Interviewer: The starting design is an antibody Fv against a DUF6171 family protein from Paenibacillus.

Target: MKISEAKIALLVEMASRSRPAVEDAEYERRVSICADCPGLQYGKTCRYCGCLVQVRAKLVESTCPFPYEPRWT

Starting design: VH: QVQLQETGGGLVQPGASMKLSCKASGFTDDIGYVYWVRQRPGQGLEWVAWILPGNGGTDYNDKVKGRATITRDTSSNTAYLQMSSLTSEDTAVYYCARLDNRGHYWGQGTTVTVSS VL: DIVLTQTPLTLPVSPGQRATISCRASQSLLKNGINLLQWYQQKPGQPPKLLVYWASRLYSGVPARFSGSGSGTDFTLTIHPVEPEDFATYFCQQDFSDSMTFGGGTKLEIK

Predicted structure:
Amino acid sequence: MKISEAKIALLVEMASRSRPAVEDAEYERRVSICADCPGLQYGKTCRYCGCLVQVRAKLVESTCPFPYEPRWT
Amino acid sequence: QVQLQETGGGLVQPGASMKLSCKASGFTDDIGYVYWVRQRPGQGLEWVAWILPGNGGTDYNDKVKGRATITRDTSSNTAYLQMSSLTSEDTAVYYCARLDNRGHYWGQGTTVTVSS
Amino acid sequence: DIVLTQTPLTLPVSPGQRATISCRASQSLLKNGINLLQWYQQKPGQPPKLLVYWASRLYSGVPARFSGSGSGTDFTLTIHPVEPEDFATYFCQQDFSDSMTFGGGTKLEIK
Repeated sequence: MKISEAKIALLVEMASRSRPAVEDAEYERRVSICADCPGLQYGKTCRYCGCLVQVRAKLVESTCPFPYEPRWT
Repeated sequence: QVQLQETGGGLVQPGASMKLSCKASGFTDDIGYVYWVRQRPGQGLEWVAWILPGNGGTDYNDKVKGRATITRDTSSNTAYLQMSSLTSEDTAVYYCARLDNRGHYWGQGTTVTVSS
Repeated sequence: DIVLTQTPLTLPVSPGQRATISCRASQSLLKNGINLLQWYQQKPGQPPKLLVYWASRLYSGVPARFSGSGSGTDFTLTIHPVEPEDFATYFCQQDFSDSMTFGGGTKLEIK
């Protein structure tokens, strides 16, 4: 495990303050999709980008990096 | 159109180093995961290394660990593969490839020949 | 490393016939409902071209005569009918582990 849940929550908060964030319902939807994704590593990161899924999922401008068929847009 | 182009191949001496480049163009974002695959004469395909777009994480085939480094320069949209201590076993066509949420893309390859 | 074993090594067929190529993995490639196995075509002097991803999904622009099937450890690429431009070498490839590997190839030859 590379990073604590508390630090993840801080990073999500920091990202949402500096860039447009999605509504809570969309955030939870994206995170739930990542939770069941074969790309999820260590419960926290996507193997296809090396990014924290919760941080990436929070941002309006982000897309899912899952190959060929992004699992959320 | 999207395109990958490898450069840096050629004839090298055993024990020397090489640095290959993979220039990417036409991609609309930088979430693509870039990797190198090589093909020895008359043989199949062998993964060499990959680099992630996000944290820049890397991994290497065991056959090249310790003597290979994959890097990227985001300002030029170029990935690099540097290898040292080359032997005849490293003679191959080296392809760069990109995998992203839209598809899978290959360059045309660059040939490295290691001979004395 | 995950070993991918392709059979046959060489497959002679006539145009118009069915070609069936097998790939067997040393462990299951199924993760979270997705089989992380791809099929590529390669002609001499060219880079590989993706045909099928995740065992059965046809890549954009690939003719419908190509199809993939299988799950877990046993996978099949089928070409029906074989066209003259399909004579090439075919590789399977796994994306289950970070250390991706390829099958040894199956050369489709004119009979």

How does it sit?

Designer: All structures and outcomes here are predicted, not measured. Numbering runs sequentially along each chain, and binder residues are marked heavy or light. Light CDR1 meets target Asp36 to Pro38, light CDR3 holds target Arg47, and heavy CDR2 covers target Tyr48 to Gly50. Heavy CDR3 and light CDR2 gather around the target's Tyr68 loop.

Interviewer: Does lysine in place of light Asn32 make it a weaker binder?

Designer: Not weaker; it is predicted to be stronger. Lysine keeps the packing against target Asp36, Cys37 and Pro38 and adds a salt bridge to Asp36, the likely source of the gain. This variant becomes the reference, the design we build on.

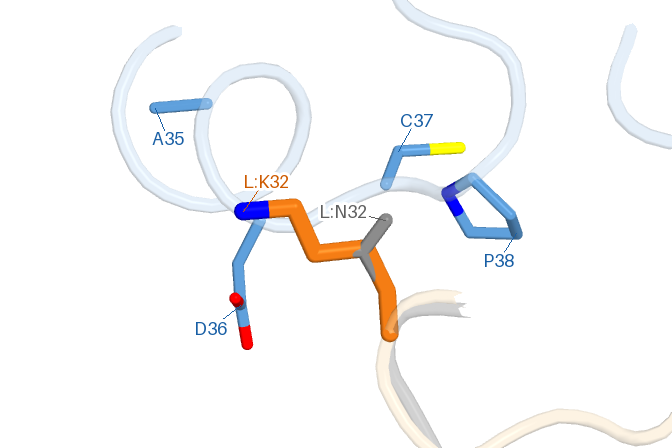
Lysine (orange) in place of light Asn32 (gray), with target Asp36, Cys37 and Pro38 (blue). The close-ups each come from a single predicted structure, whose polar contacts are dashed; the text counts only contacts that most of the models share.

Interviewer: What happens with phenylalanine in place of heavy Tyr33, tryptophan in place of light Tyr53 and proline in place of light Ser97?

Designer: Binding likely goes down. The phenylalanine still meets target Tyr48, and the proline keeps the backbone hydrogen bond to target Arg47, but the tryptophan loses tyrosine's hydrogen bond to target Glu69. Light Tyr59 also leaves target Tyr68, and light Asp98 loses its salt bridge to Arg47. No single mutation can be blamed, and none is kept.

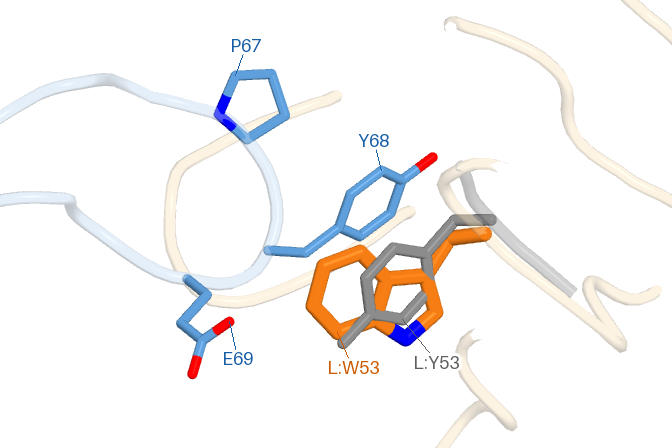
Tryptophan in place of light Tyr53, with target Tyr68 and Glu69.

Interviewer: Suppose we had aspartate in place of light Lys32, phenylalanine in place of light Arg57 and leucine in place of light Asp95. Would the binder be poorer?

Designer: Yes, far poorer by prediction, so the reference stands. No reliable binding arrangement emerges, leaving the new contacts unknown. The old residues form salt bridges to target Asp36 and Glu69 and a backbone hydrogen bond to target Arg47. Aspartate might repel Asp36, but its effect isn't isolated.

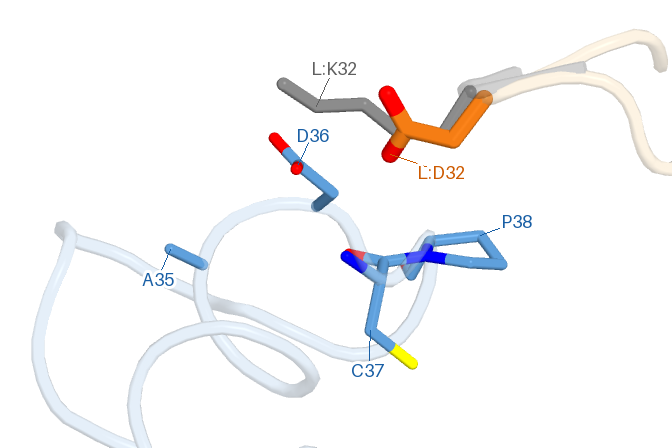
Aspartate in place of light Lys32, with target Asp36 and Pro38.

Interviewer: I only have budget for improvements. Does phenylalanine in place of light Leu37 qualify?

Designer: It qualifies; predicted binding goes up. Neither residue makes lasting contact with the target, so contacts don't explain it. The larger ring may help settle light CDR1. It joins the reference.

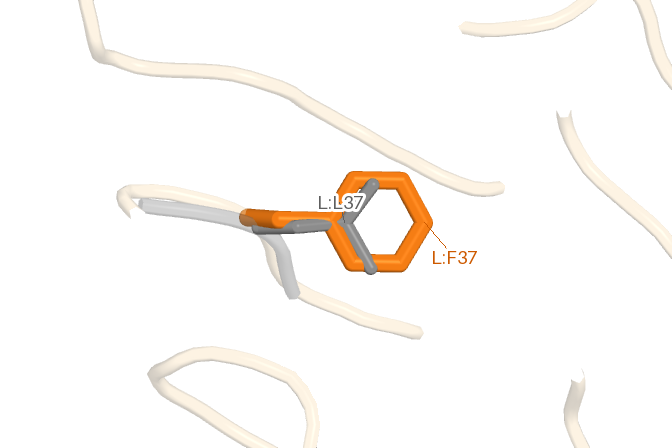
Phenylalanine in place of light Leu37, with no target residue nearby.

Interviewer: Does tryptophan in place of light Lys31 give the target a stronger partner?

Designer: No, a much weaker one is predicted. Both residues lie against target Pro38 and hydrogen-bond to its backbone, so the contacts leave the drop unexplained. Lost positive charge or the ring's bulk could matter. Lysine stays.

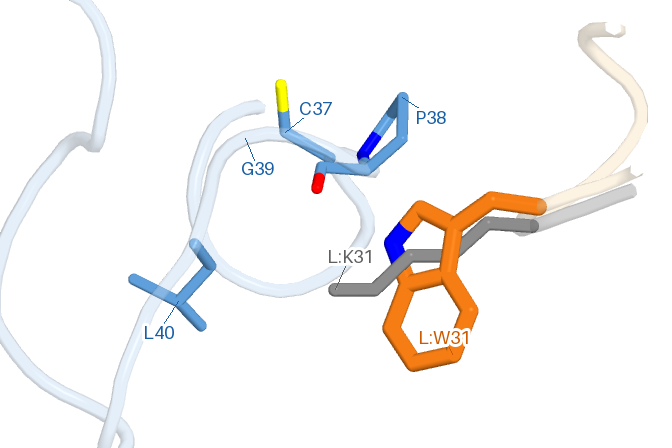
Tryptophan in place of light Lys31, with target Cys37 to Leu40.

Interviewer: With aspartate in place of heavy Tyr33, isoleucine in place of heavy Leu99 and tyrosine in place of light Phe96, should we expect improvement?

Designer: No, expect a decline. The aspartate loses an already faint contact with target Tyr48, the isoleucine still rests on target Pro67 and Tyr68, and the tyrosine only grazes target Arg47, without the former backbone hydrogen bond. Heavy His104 gains packing and a hydrogen bond with Tyr68, but light Lys31 and light Asp98 lose hydrogen bonds to target Pro38 and Gln41, respectively. The losses may outweigh the gains; the reference holds.

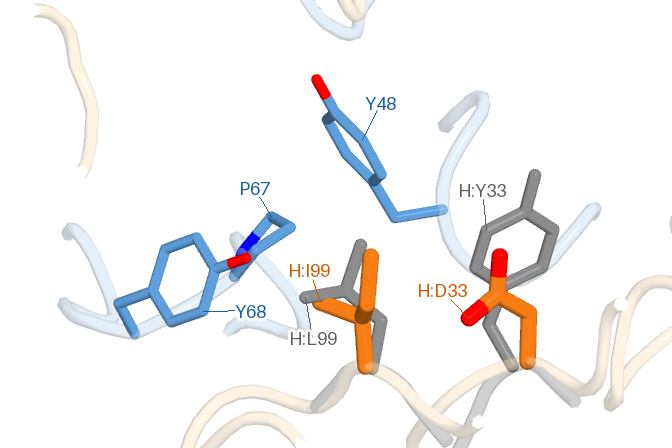
Isoleucine in place of heavy Leu99 and aspartate in place of heavy Tyr33, with target Tyr48, Pro67 and Tyr68.

Interviewer: Does threonine in place of heavy Pro53 weaken the binder?

Designer: No, it is modelled as equivalent. Proline's contact with target Cys49 disappears, as do two light CDR3 hydrogen bonds, to target Arg47 and Gln41. Perhaps in compensation, heavy Gly32 bonds backbone to backbone with target Tyr48, and heavy His104 settles against target Tyr68. Proline stays.

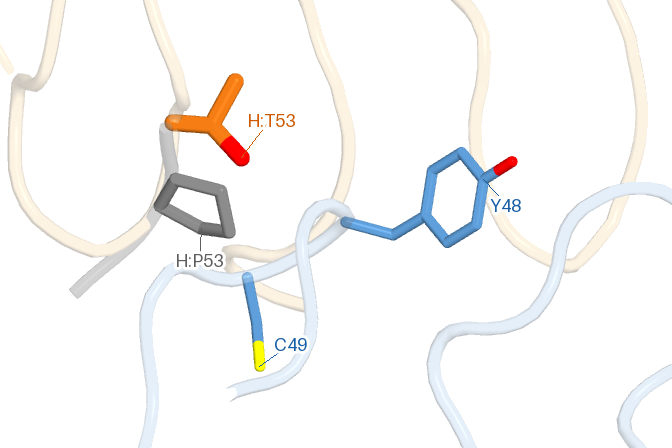
Threonine in place of heavy Pro53, with target Tyr48 and Cys49.

Interviewer: What happens with isoleucine in place of heavy Leu99 alone?

Designer: Binding likely stays put, and leucine remains. Either hydrophobic isomer covers target Pro67 and Tyr68. Heavy His104 gains packing on Tyr68, while hydrogen bonds to target Gly50 and Gln41 go, along with light Trp54's contact with target Glu69. The earlier decline therefore probably involves the accompanying mutations.

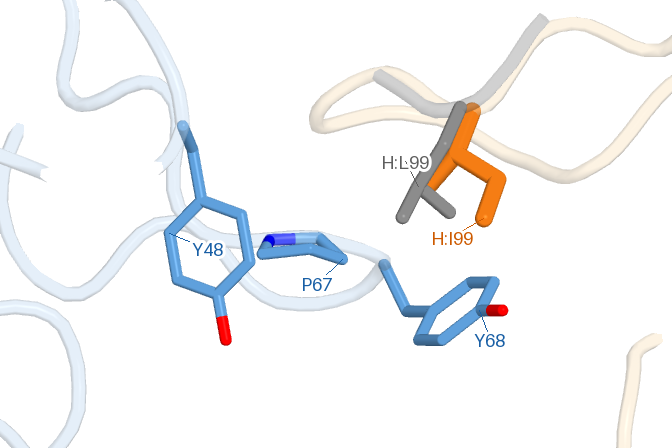
Isoleucine in place of heavy Leu99, with target Tyr48, Pro67 and Tyr68.

Interviewer: Suppose we had valine in place of heavy His104, phenylalanine in place of light Leu36 and threonine in place of light Ser97. Would the binder be poorer?

Designer: No, it is predicted to be better. Where leucine only skims the target, phenylalanine nestles against target Pro38 and Phe66, surfaces that suit an aromatic ring. Valine, like histidine, just brushes target Tyr68, and threonine keeps the backbone bond to target Arg47. Light Ile34 leaves Pro38, and light Asp98 loses its bond to target Gln41. The ring's packing is a plausible explanation, but no mutation is isolated. All three enter the reference.

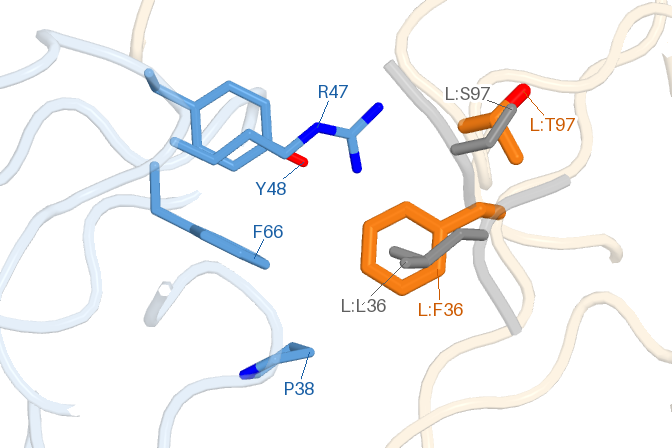
Phenylalanine in place of light Leu36 and threonine in place of light Ser97, with target Pro38, Arg47 and Phe66.

Interviewer: Does valine in place of light Ile34 earn a share of my budget?

Designer: It doesn't; computed binding is flat. The smaller side chain touches target Pro38 instead of target Phe66, apparently an even hydrophobic trade. Isoleucine stays.

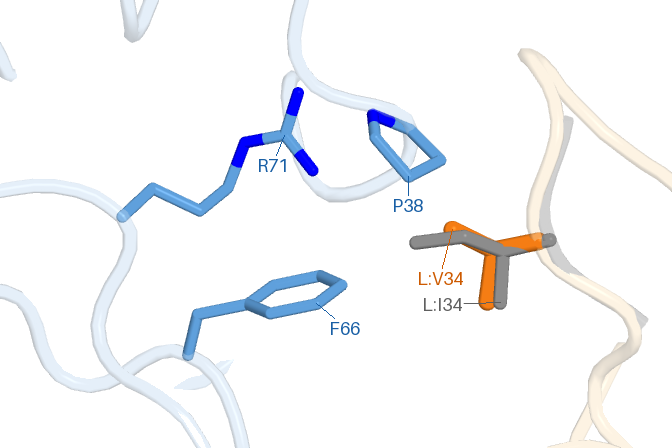
Valine in place of light Ile34, with target Pro38 and Phe66.

Interviewer: Does lysine in place of heavy Arg102 make a stronger partner?

Designer: No, an equivalent one by prediction. Both are positive and hardly reach target Tyr68, so little seems to change. Arginine remains.

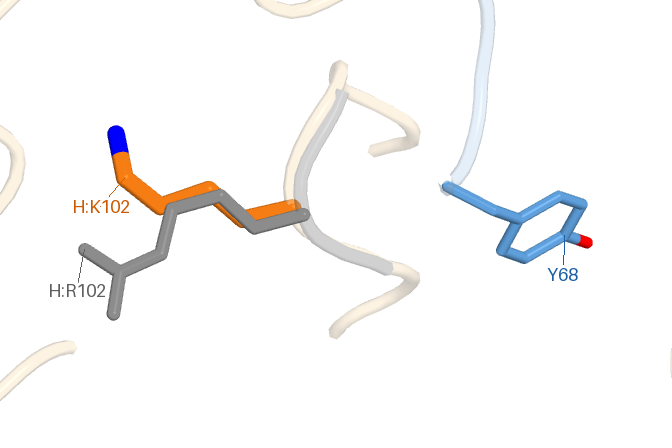
Lysine in place of heavy Arg102, with target Tyr68.

Interviewer: Should we expect improvement from asparagine in place of light Arg57?

Designer: No, expect no meaningful change. The salt bridge to target Glu69 gives way to a glancing contact, suggesting that this charge pair adds little. The reference keeps arginine.

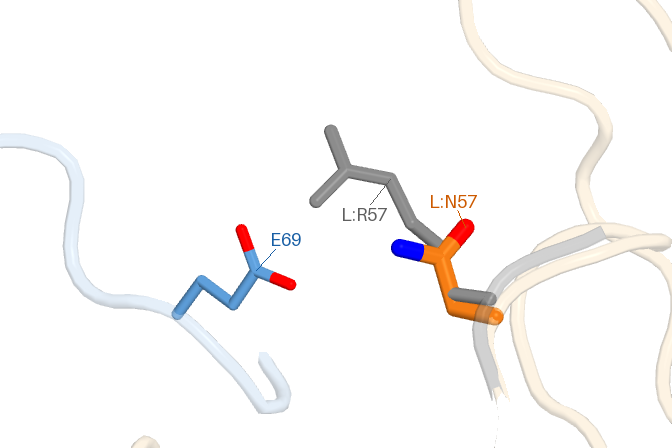
Asparagine in place of light Arg57, with target Glu69.

Interviewer: Is the binder weaker with isoleucine in place of heavy Val34?

Designer: Not weaker, just equivalent as modelled. Neither side chain steadily touches the target, and the extra carbon appears tolerated. Valine stays.

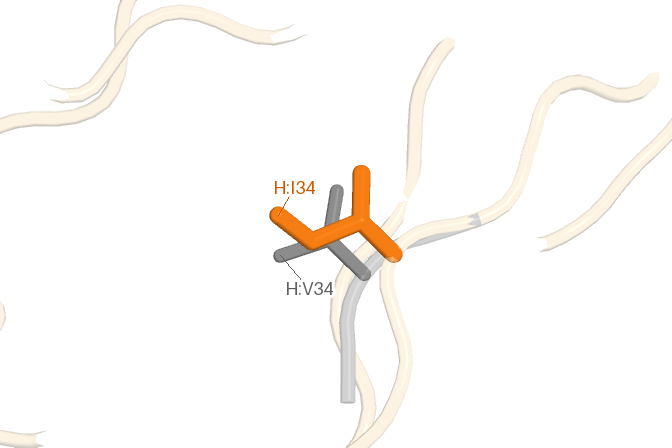
Isoleucine in place of heavy Val34, with no target residue nearby.

Interviewer: What happens with phenylalanine in place of light Tyr53?

Designer: Binding likely holds level. The ring still lies against target Tyr68, but the hydrogen bond and packing with target Glu69 vanish. Losing that bond alone thus probably doesn't explain the decline of the variant with tryptophan here. Tyrosine is retained.

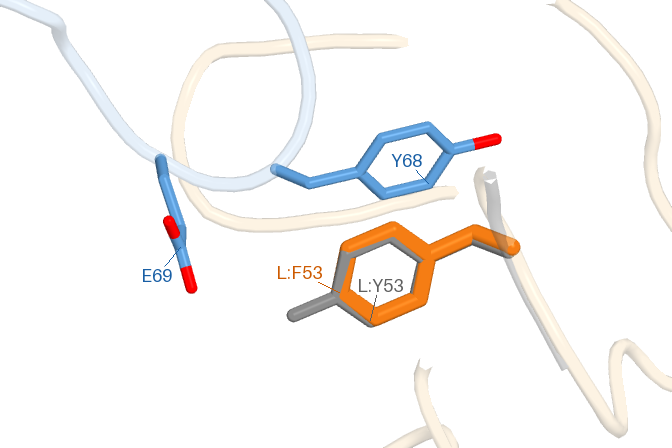
Phenylalanine in place of light Tyr53, with target Tyr68 and Glu69.

Interviewer: Suppose isoleucine were in place of light Arg57. Would the binder be poorer?

Designer: No, it is predicted to be about as good, and arginine stays. Isoleucine scarcely reaches target Glu69. With both polar and hydrophobic replacements tolerated, the salt bridge looks dispensable.

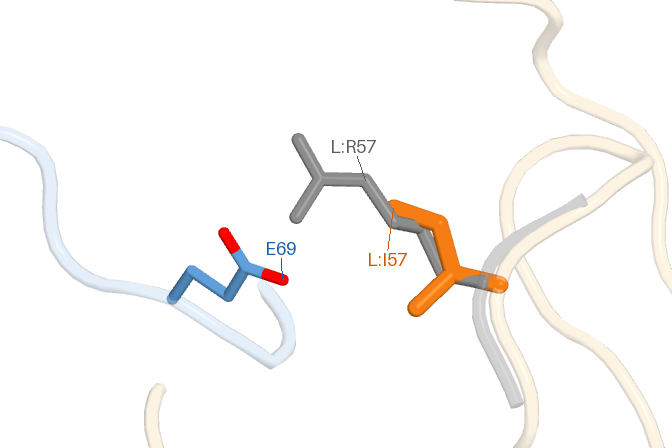
Isoleucine in place of light Arg57, with target Glu69.

Interviewer: Which design is best overall?

Designer: The one carrying light Lys32, Phe36, Phe37 and Thr97 with heavy Val104. Its predicted binding is far better than the start's, and its interface is confidently modelled.

Final design: VH: QVQLQETGGGLVQPGASMKLSCKASGFTDDIGYVYWVRQRPGQGLEWVAWILPGNGGTDYNDKVKGRATITRDTSSNTAYLQMSSLTSEDTAVYYCARLDNRGVYWGQGTTVTVSS VL: DIVLTQTPLTLPVSPGQRATISCRASQSLLKKGINFFQWYQQKPGQPPKLLVYWASRLYSGVPARFSGSGSGTDFTLTIHPVEPEDFATYFCQQDFTDSMTFGGGTKLEIK

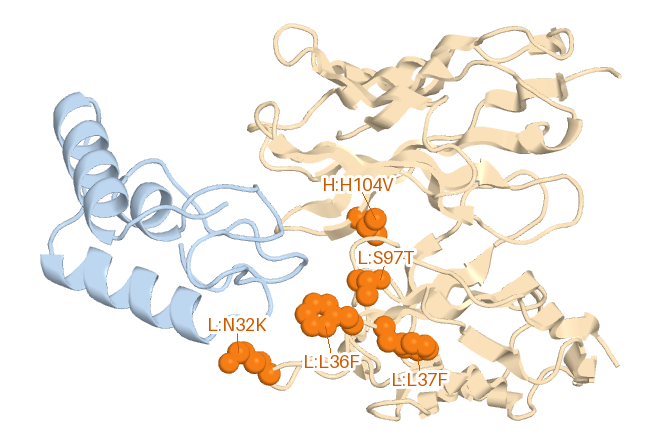
The final complex, with the target pale blue, the binder pale orange and the mutated side chains as orange spheres.

Interviewer: What does this target want from a binder?

Designer: The predictions favor lysine at light 32 facing target Asp36, lysine at light 31 against target Pro38, and phenylalanine at light 37, outside the contact surface. They also favor phenylalanine at light 36 against target Pro38 and Phe66, at least alongside its companion mutations.

Target Tyr68 is surrounded by hydrophobic and aromatic side chains: leucine or isoleucine at heavy 99, tyrosine or phenylalanine at light 53, and light Leu50 and Trp54. Heavy Asp100 and Asn101 hydrogen-bond to that loop's backbone. Target Arg47 takes backbone hydrogen bonds from light 95 to 97 and a salt bridge from light Asp98. Either polar link to target Glu69 appears individually optional.

The predictions argue against tryptophan at light 31 and, less specifically, against combinations that put an acid beside target Asp36 or disturb Arg47's contacts while replacing heavy Tyr33.